The target is an SRPBCC family protein from Cellulomonas.

Target sequence: MATPAGPAVSISRTLPLDASDAWALLSDVRNHARWIPMTRIEVRGLPLAAGSKVIATSGPFATRGTPGLQDRMRLDRLEPPTAQAAGVAVFTKVGPLLLGTAEVRVAALGAGTSRATWVEDVHLAGPLPAALTRRVLAPVLAGMVRFALWRVAREVAATR

Starting minibinder: SSEEYERKLREILRQLEALSPELRQAAREDHDAEVEVAGGIRYTARSLFDPFLAFFAIIAVRQL

Predicted starting complex, target first:
Amino acid sequence: MATPAGPAVSISRTLPLDASDAWALLSDVRNHARWIPMTRIEVRGLPLAAGSKVIATSGPFATRGTPGLQDRMRLDRLEPPTAQAAGVAVFTKVGPLLLGTAEVRVAALGAGTSRATWVEDVHLAGPLPAALTRRVLAPVLAGMVRFALWRVAREVAATR
Amino acid sequence: SSEEYERKLREILRQLEALSPELRQAAREDHDAEVEVAGGIRYTARSLFDPFLAFFAIIAVRQL
Repeated sequence: MATPAGPAVSISRTLPLDASDAWALLSDVRNHARWIPMTRIEVRGLPLAAGSKVIATSGPFATRGTPGLQDRMRLDRLEPPTAQAAGVAVFTKVGPLLLGTAEVRVAALGAGTSRATWVEDVHLAGPLPAALTRRVLAPVLAGMVRFALWRVAREVAATR
Repeated sequence: SSEEYERKLREILRQLEALSPELRQAAREDHDAEVEVAGGIRYTARSLFDPFLAFFAIIAVRQL
């Protein structure tokens, strides 16, 4: 069975920030902990650069340091926006359970305005077919990303 | 222990209950978007938050 074209989840939102400010906000993955509920984020290899390692741990007590579902990632690309190109951060998920990629893009839209795009393309390790687990995870991740970007927009509006 | 289990359960329910109103607010403010996921399955913005909340409930139960 052919895999459908395009990523499993791609959600975009316009922000009232120029691209440089939106990039600073979104590309620092430590900020994601305040947008994704019940999640803490740990980073090894600061300052953030290609090769940095990121662990997002999710669960009801995760913000207090307890164990949870781990999303272990390696940052593979971290390229700030220019006038001609969107900024892009690419993370590869390395397990133990979650595999695939996450991506954040920030493109300029004009003075004081930018477009953030967040991609999650995730499947589970293990014996189940990757295409099936990808399909099952997609609505969960889409809900997460949509909510996270809503929280970003609310945070930006409160600080203007 | 039974007391520890009950305390953990109450806290999990509190966190989920607190998250649910915020998810409803997000759904109200972000109307009627169709999101294409997993090879063309379409969802409304409102329908996506139920699976997301259910996912966290499942994770929470596994920690009991």

All structures and outcomes below are computed predictions, and none has been checked by experiment.

Round 1 applies I41G/P51R to the starting design. The binder's Ile41, in a loop, rests against target Arg135, and its Pro51, in helix 2, meets target Pro139. Computed binding goes up, and this design becomes the incumbent, the one on which further mutations are made. Gly41 has no lasting contact, while Arg51 still touches Pro139. Glycine may ease the turn, or removing proline may steady the helix, but their contributions cannot be separated.

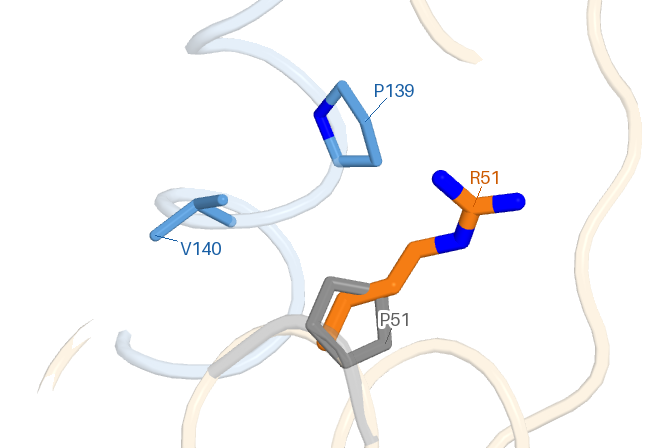
P51R is shown near target Pro139 and Val140, with the old side chain gray, the new one orange and target residues blue. The close-ups each come from a single predicted structure, whose polar contacts are dashed; the description keeps to bonds found in a majority of the models.

Round 2 makes E36S in the binder's strand, where Glu36 has no stable contact with the target. The calculation strongly favors the mutation, and it joins the incumbent. Ser36 forms a backbone hydrogen bond with target Ser10, while the binder's Asp32 gains a salt bridge to target Arg13 and its Ala33 meets target Arg146. A shorter, uncharged side chain probably lets the binder's strand settle against the target's.

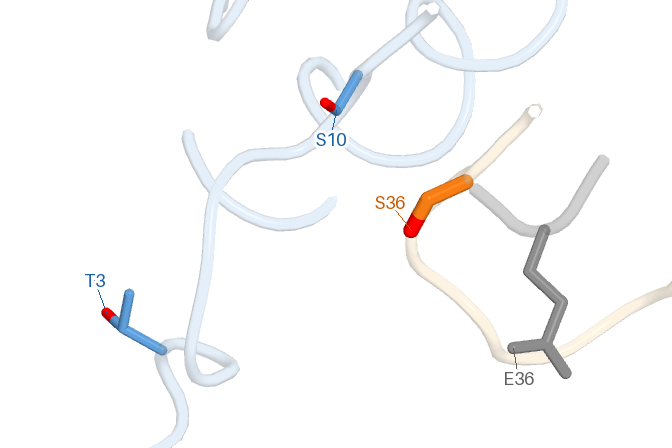
E36S is shown with target Thr3 and Ser10.

Round 3 tries A26K/F49E. Ala26, in the binder's helix 1, lies against target Phe147 and Trp150, and Phe49, in helix 2, covers target Gly143, Arg146 and Phe147. Predicted affinity is much lower, so the pair is discarded. Lys26 still touches the aromatic rings but brings a positive charge near Arg146, and Glu49 loses its hold on the target. Both charge repulsion and lost aromatic packing could contribute.

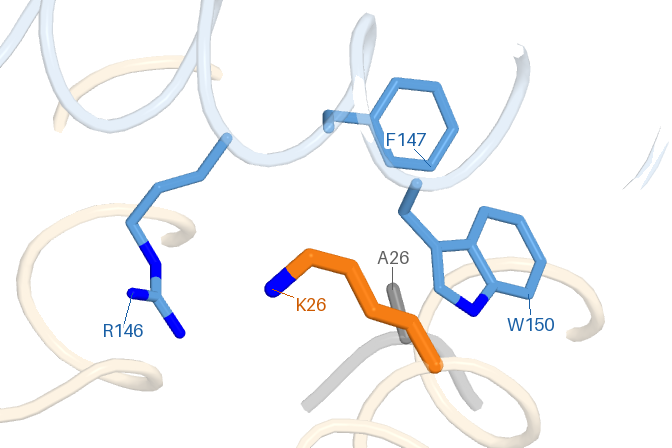
A26K is shown with target Arg146, Phe147 and Trp150.

Round 4 changes the binder's helix 2 with L48G/F56V. Leu48 sits on target Pro139 and Ala142, and Phe56 on target Pro37, Met38 and Ser58. The pair is predicted to be harmful and is dropped. Gly48 only grazes the target, and Val56 reaches Met38 alone. The smaller residues likely leave nonpolar surface uncovered, and glycine may also loosen the helix.

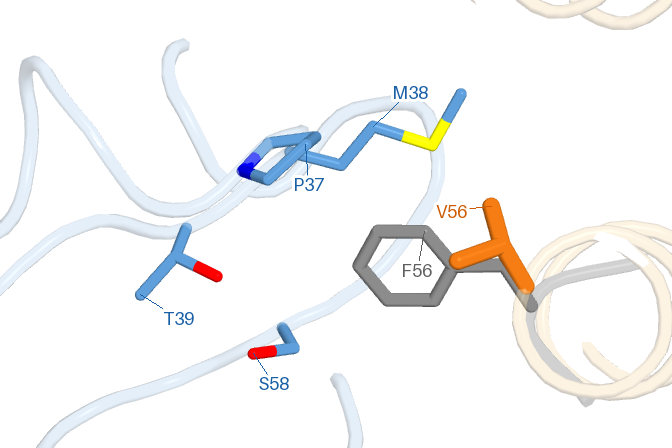
F56V appears beside target Pro37, Met38, Thr39 and Ser58.

Round 5 makes S36T, where the binder's Ser36 pairs with the backbone of target Ser10. Computed binding is essentially unchanged, and serine stays. Thr36 forms the same hydrogen bond, which uses main-chain atoms and apparently leaves room for an extra methyl group.

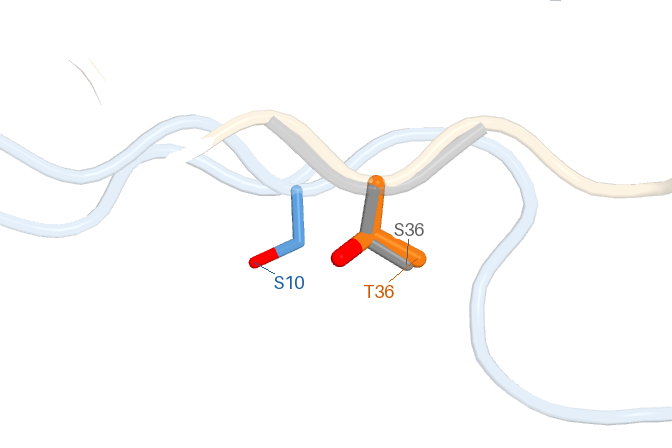
S36T is shown with target Ser10.

Round 6 introduces L9K/P21R into the binder's helix 1, where neither Leu9 nor Pro21 is in steady contact with the target. Predicted affinity is higher, and both mutations enter the incumbent. Lys9 and Arg21 also stay off the interface, so contacts do not explain the gain. Replacing a helical proline or a possibly exposed leucine may benefit the binder's own fold.

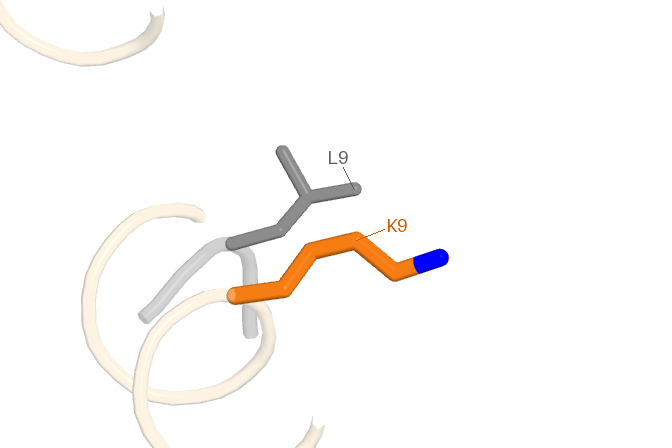
L9K is shown with no target residue near enough to draw.

Round 7 tests Q15M/D32P. In the binder's helix 1, Gln15 touches target Met38 and Pro60 and hydrogen-bonds to the latter's backbone, while Asp32, in the following loop, pairs with target Arg13. The calculation disfavors the combination, leaving the incumbent in place. Met15 keeps the packing without the hydrogen bond, and Pro32 has no lasting contact. The binder's Asp30 also loses a backbone hydrogen bond to target Arg146, suggesting that proline distorts the loop, though Met15 may share the blame.

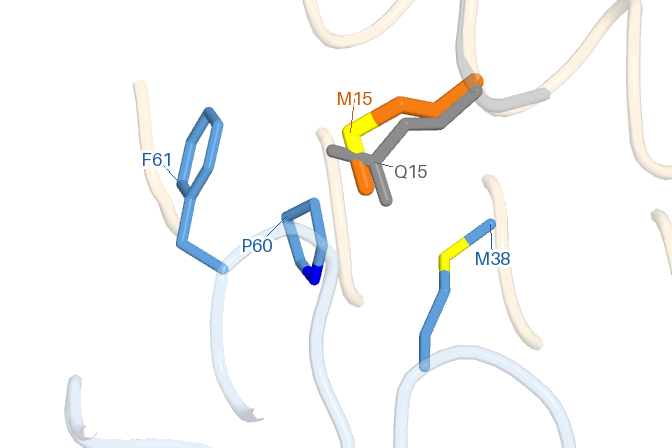
Q15M appears with target Met38, Pro60 and Phe61.

Round 8 puts D30E/A33T in the same binder loop. Asp30 forms salt bridges with target Arg13 and Arg146, has that backbone hydrogen bond and touches target Trp150, while Ala33 leans on Arg146. Computed binding goes down, and neither mutation is kept. Glu30 holds only Arg146, without the backbone bond, and Thr33 hydrogen-bonds to Arg13. The shorter aspartate may fit better between the arginines, although this round does not isolate it.

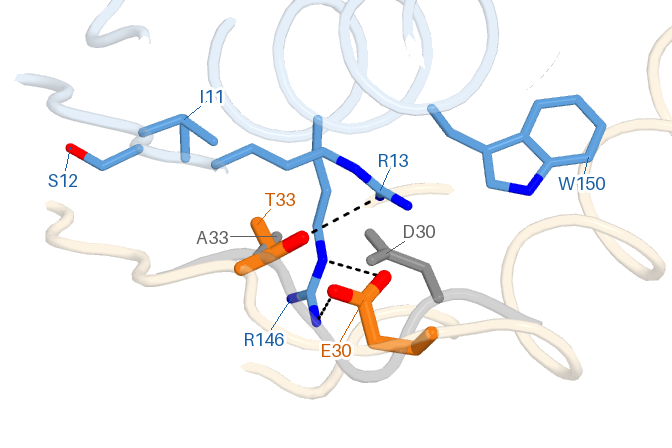
D30E/A33T is shown with target Ile11, Ser12, Arg13, Arg146 and Trp150.

Round 9 makes D30W alone, replacing the binder aspartate that links target Arg13 and Arg146. This is predicted to be very harmful and is rejected. Trp30 lies against both arginines and target Leu149 and Trp150, but the salt bridges vanish, as does the backbone bond between binder Glu34 and target Ser12. Added bulk apparently cannot replace the negative charge, and it may pry the strands apart.

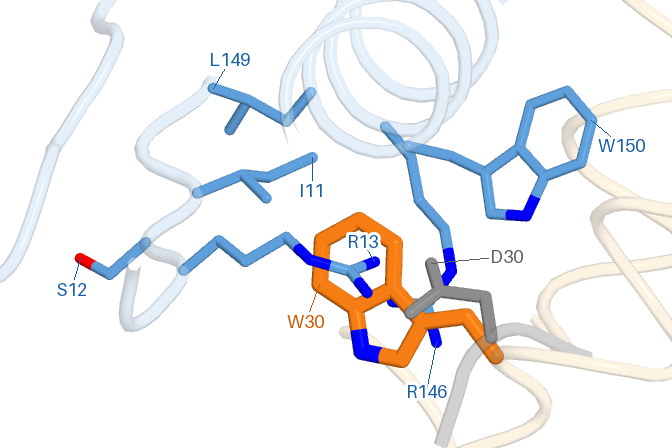
D30W is shown among target Ile11, Ser12, Arg13, Arg146, Leu149 and Trp150.

Round 10 tries D32T, where the binder loop's Asp32 forms a salt bridge with target Arg13. The mutation is predicted to be harmless, but without a gain it is not adopted. Thr32 merely brushes target Ser12 and Arg13, while binder Glu22 picks up a salt bridge to target Arg154. The bridge from position 32 seems dispensable, so its loss alone probably does not explain round 7.

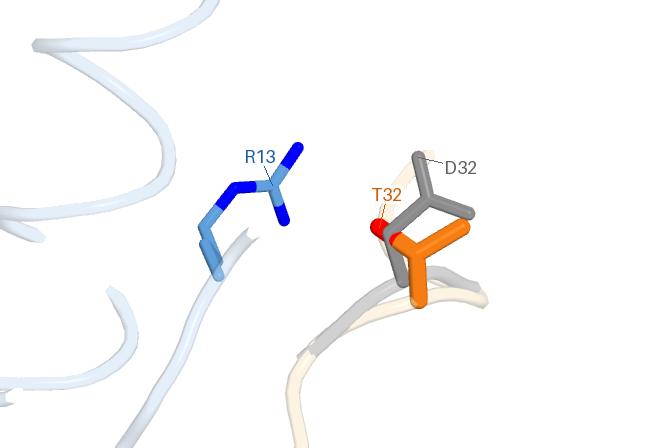
D32T appears beside target Arg13.

Round 11 combines Q25N/S36V. The binder's Gln25, in helix 1, rests on target Trp150, and its Ser36 pairs with target Ser10. Predicted affinity stays about level, and the incumbent stands. Asn25 hardly reaches the ring, while Val36 preserves the backbone bond. The serine hydroxyl therefore looks unnecessary, and the gain in round 2 may owe more to removing glutamate.

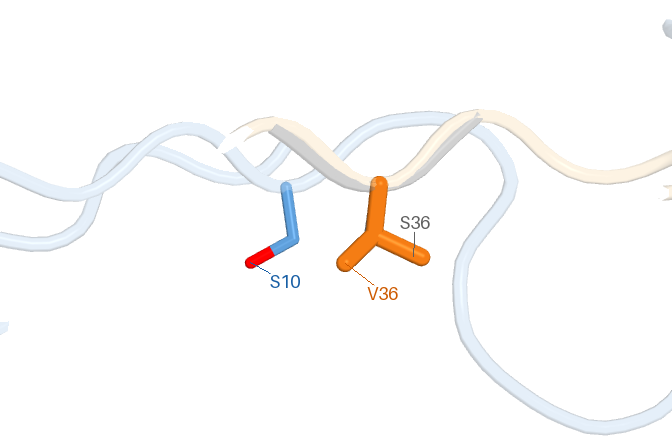
S36V is shown with target Ser10.

Round 12 makes E34V in the binder's strand. Glu34 pairs with the backbone of target Ser12 and forms a salt bridge with target Arg115. The calculation is indifferent, so glutamate remains. Val34 gives up the salt bridge but keeps the pairing. Either the bridge is worth little, or valine's preference for strands offsets its loss.

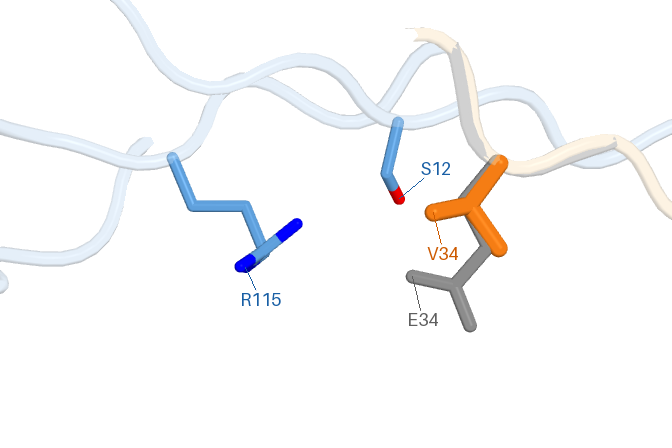
E34V is shown with target Ser12 and Arg115.

Round 13 tests A33L/A45L. The binder's Ala33, in the loop, sits against target Arg146, which Ala45 in helix 2 only skims. Computed binding falls, and the pair is set aside. Leu45 now presses on Arg146, but Leu33 loses contact, and the backbone bonds from binder Asp30 and Glu34 disappear. The larger side chains probably crowd the junction of loop and strand.

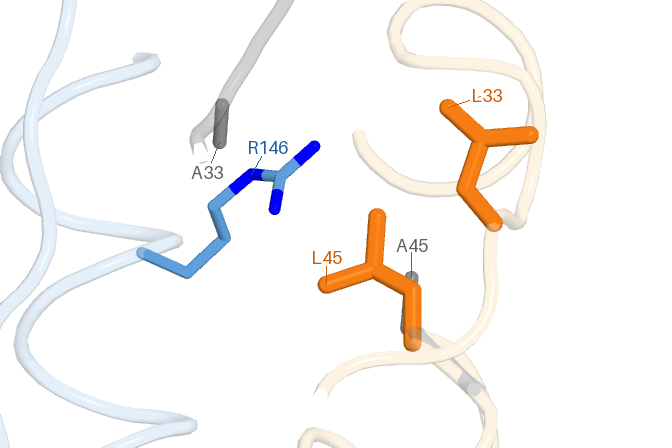
A33L/A45L is shown near target Arg146, with the old binder laid onto the new pose.

Round 14 applies E34S/L48K. The binder's strand residue Glu34 engages target Ser12 and Arg115, and Leu48 in helix 2 covers target Pro139 and Ala142. The pair is strongly disfavored by the calculation and goes no further. Ser34 loses the backbone pairing, while Lys48 leaves Pro139 and carries its charge close to target Arg146. Given round 12, weaker pairing and repulsion are likelier causes than the missing salt bridge.

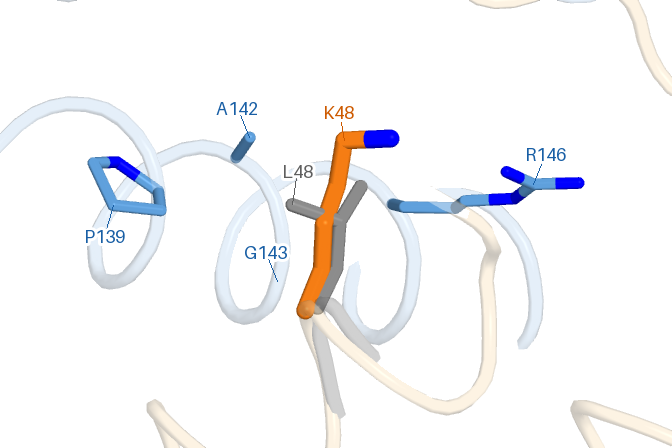
L48K appears with target Pro139, Ala142, Gly143 and Arg146.

Round 15 makes V37T in the binder's strand, where Val37 nestles against target Ala138 and Pro139. Predicted affinity is lower, so valine stays. Thr37 has only glancing contact with target Pro7, Ala8 and Ala142. Because the two side chains are similar in shape, the likely problem is a hydroxyl in a spot that suits a methyl group.

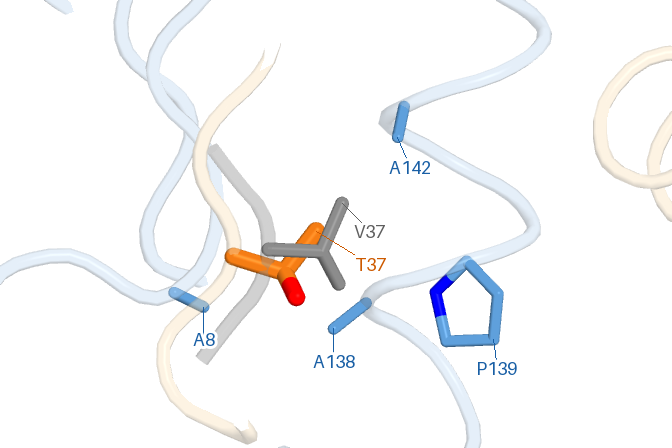
V37T is shown with target Ala8, Ala138, Pro139 and Ala142.

Round 16 tries Q15W/F52L. The binder's Gln15 contacts target Met38 and Pro60, and Phe52, in helix 2, lies on target Pro37, Gly143 and Met144. Computed binding hardly moves, and the incumbent is retained. Trp15 touches only Met38, Leu52 meets target Met144 and Phe147, and binder Phe55 and Phe56 now reach Met144 too. This hydrophobic patch seems able to repack, and the Gln15 hydrogen bond may not be essential.

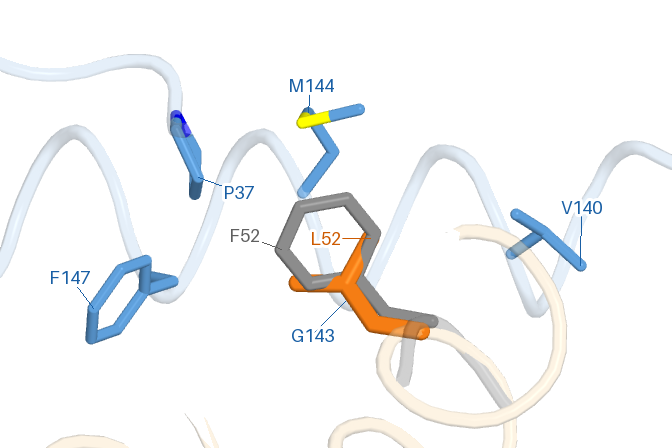
F52L is shown among target Pro37, Val140, Gly143, Met144 and Phe147.

Round 17 makes Q25E in the binder's helix 1, where Gln25 lies against target Trp150. It is predicted to be neutral and is not carried forward. Glu25 keeps that contact and adds a salt bridge to target Arg154. Such a bridge may earn little if water already solvates both charges well.

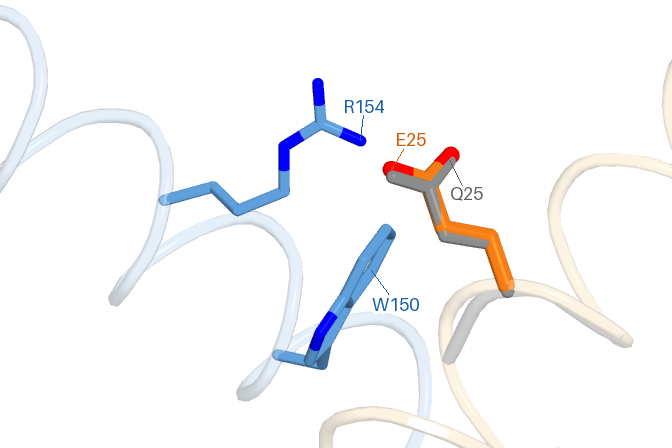
Q25E appears with target Trp150 and Arg154.

The best design overall is the incumbent from round 6, carrying L9K/P21R/E36S/I41G/P51R. Its predicted affinity is much higher than that of the starting design, and its interface is modelled with confidence.

Final sequence: SSEEYERKKREILRQLEALSRELRQAAREDHDAEVSVAGGGRYTARSLFDRFLAFFAIIAVRQL

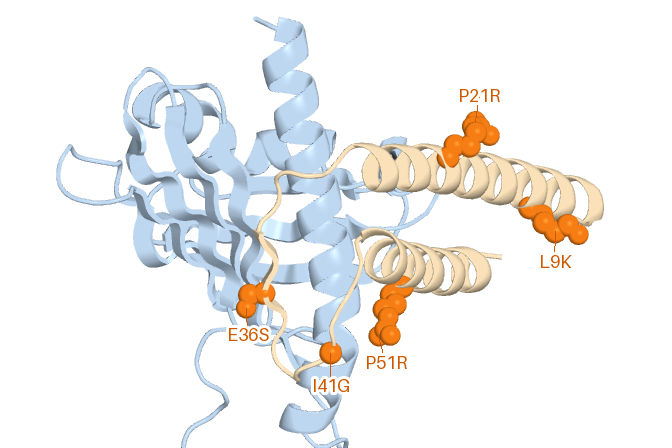
The final complex is shown with the target pale blue, the binder pale orange and the side chains that differ from the start as orange spheres.

Against this target, the predictions favor a broad nonpolar face on the binder's helices. Leu19, Leu23 and Ala26 meet target Phe147, while Leu48, Phe49, Phe52, Phe55 and Phe56 cover the target helix from Pro139 to Phe147 and the loop at Pro37 and Met38. The paired mutations suggest keeping binder position 26 small and positions 48, 49 and 56 large and hydrophobic, with leucine an option at 52.

They also favor a binder strand paired with the backbone of target Ala8, Ser10 and Ser12, with glutamate or valine at binder position 34, a compact uncharged residue at 36 and nonpolar valine at 37. Nearby, the binder does best with Asp30 between target Arg13 and Arg146, and with alanines at 33 and 45. Its positions 25 and 32 allow some polar substitution, and salt bridges from 25, 32 or 34 make little computed difference. Removing helical prolines is part of both favored double mutations, though never tested alone.

The changes to avoid, by these predictions, are positive charge near target Arg146, smaller or polar residues at the main nonpolar contacts, and bulk or proline in the loop leading into the binder's strand.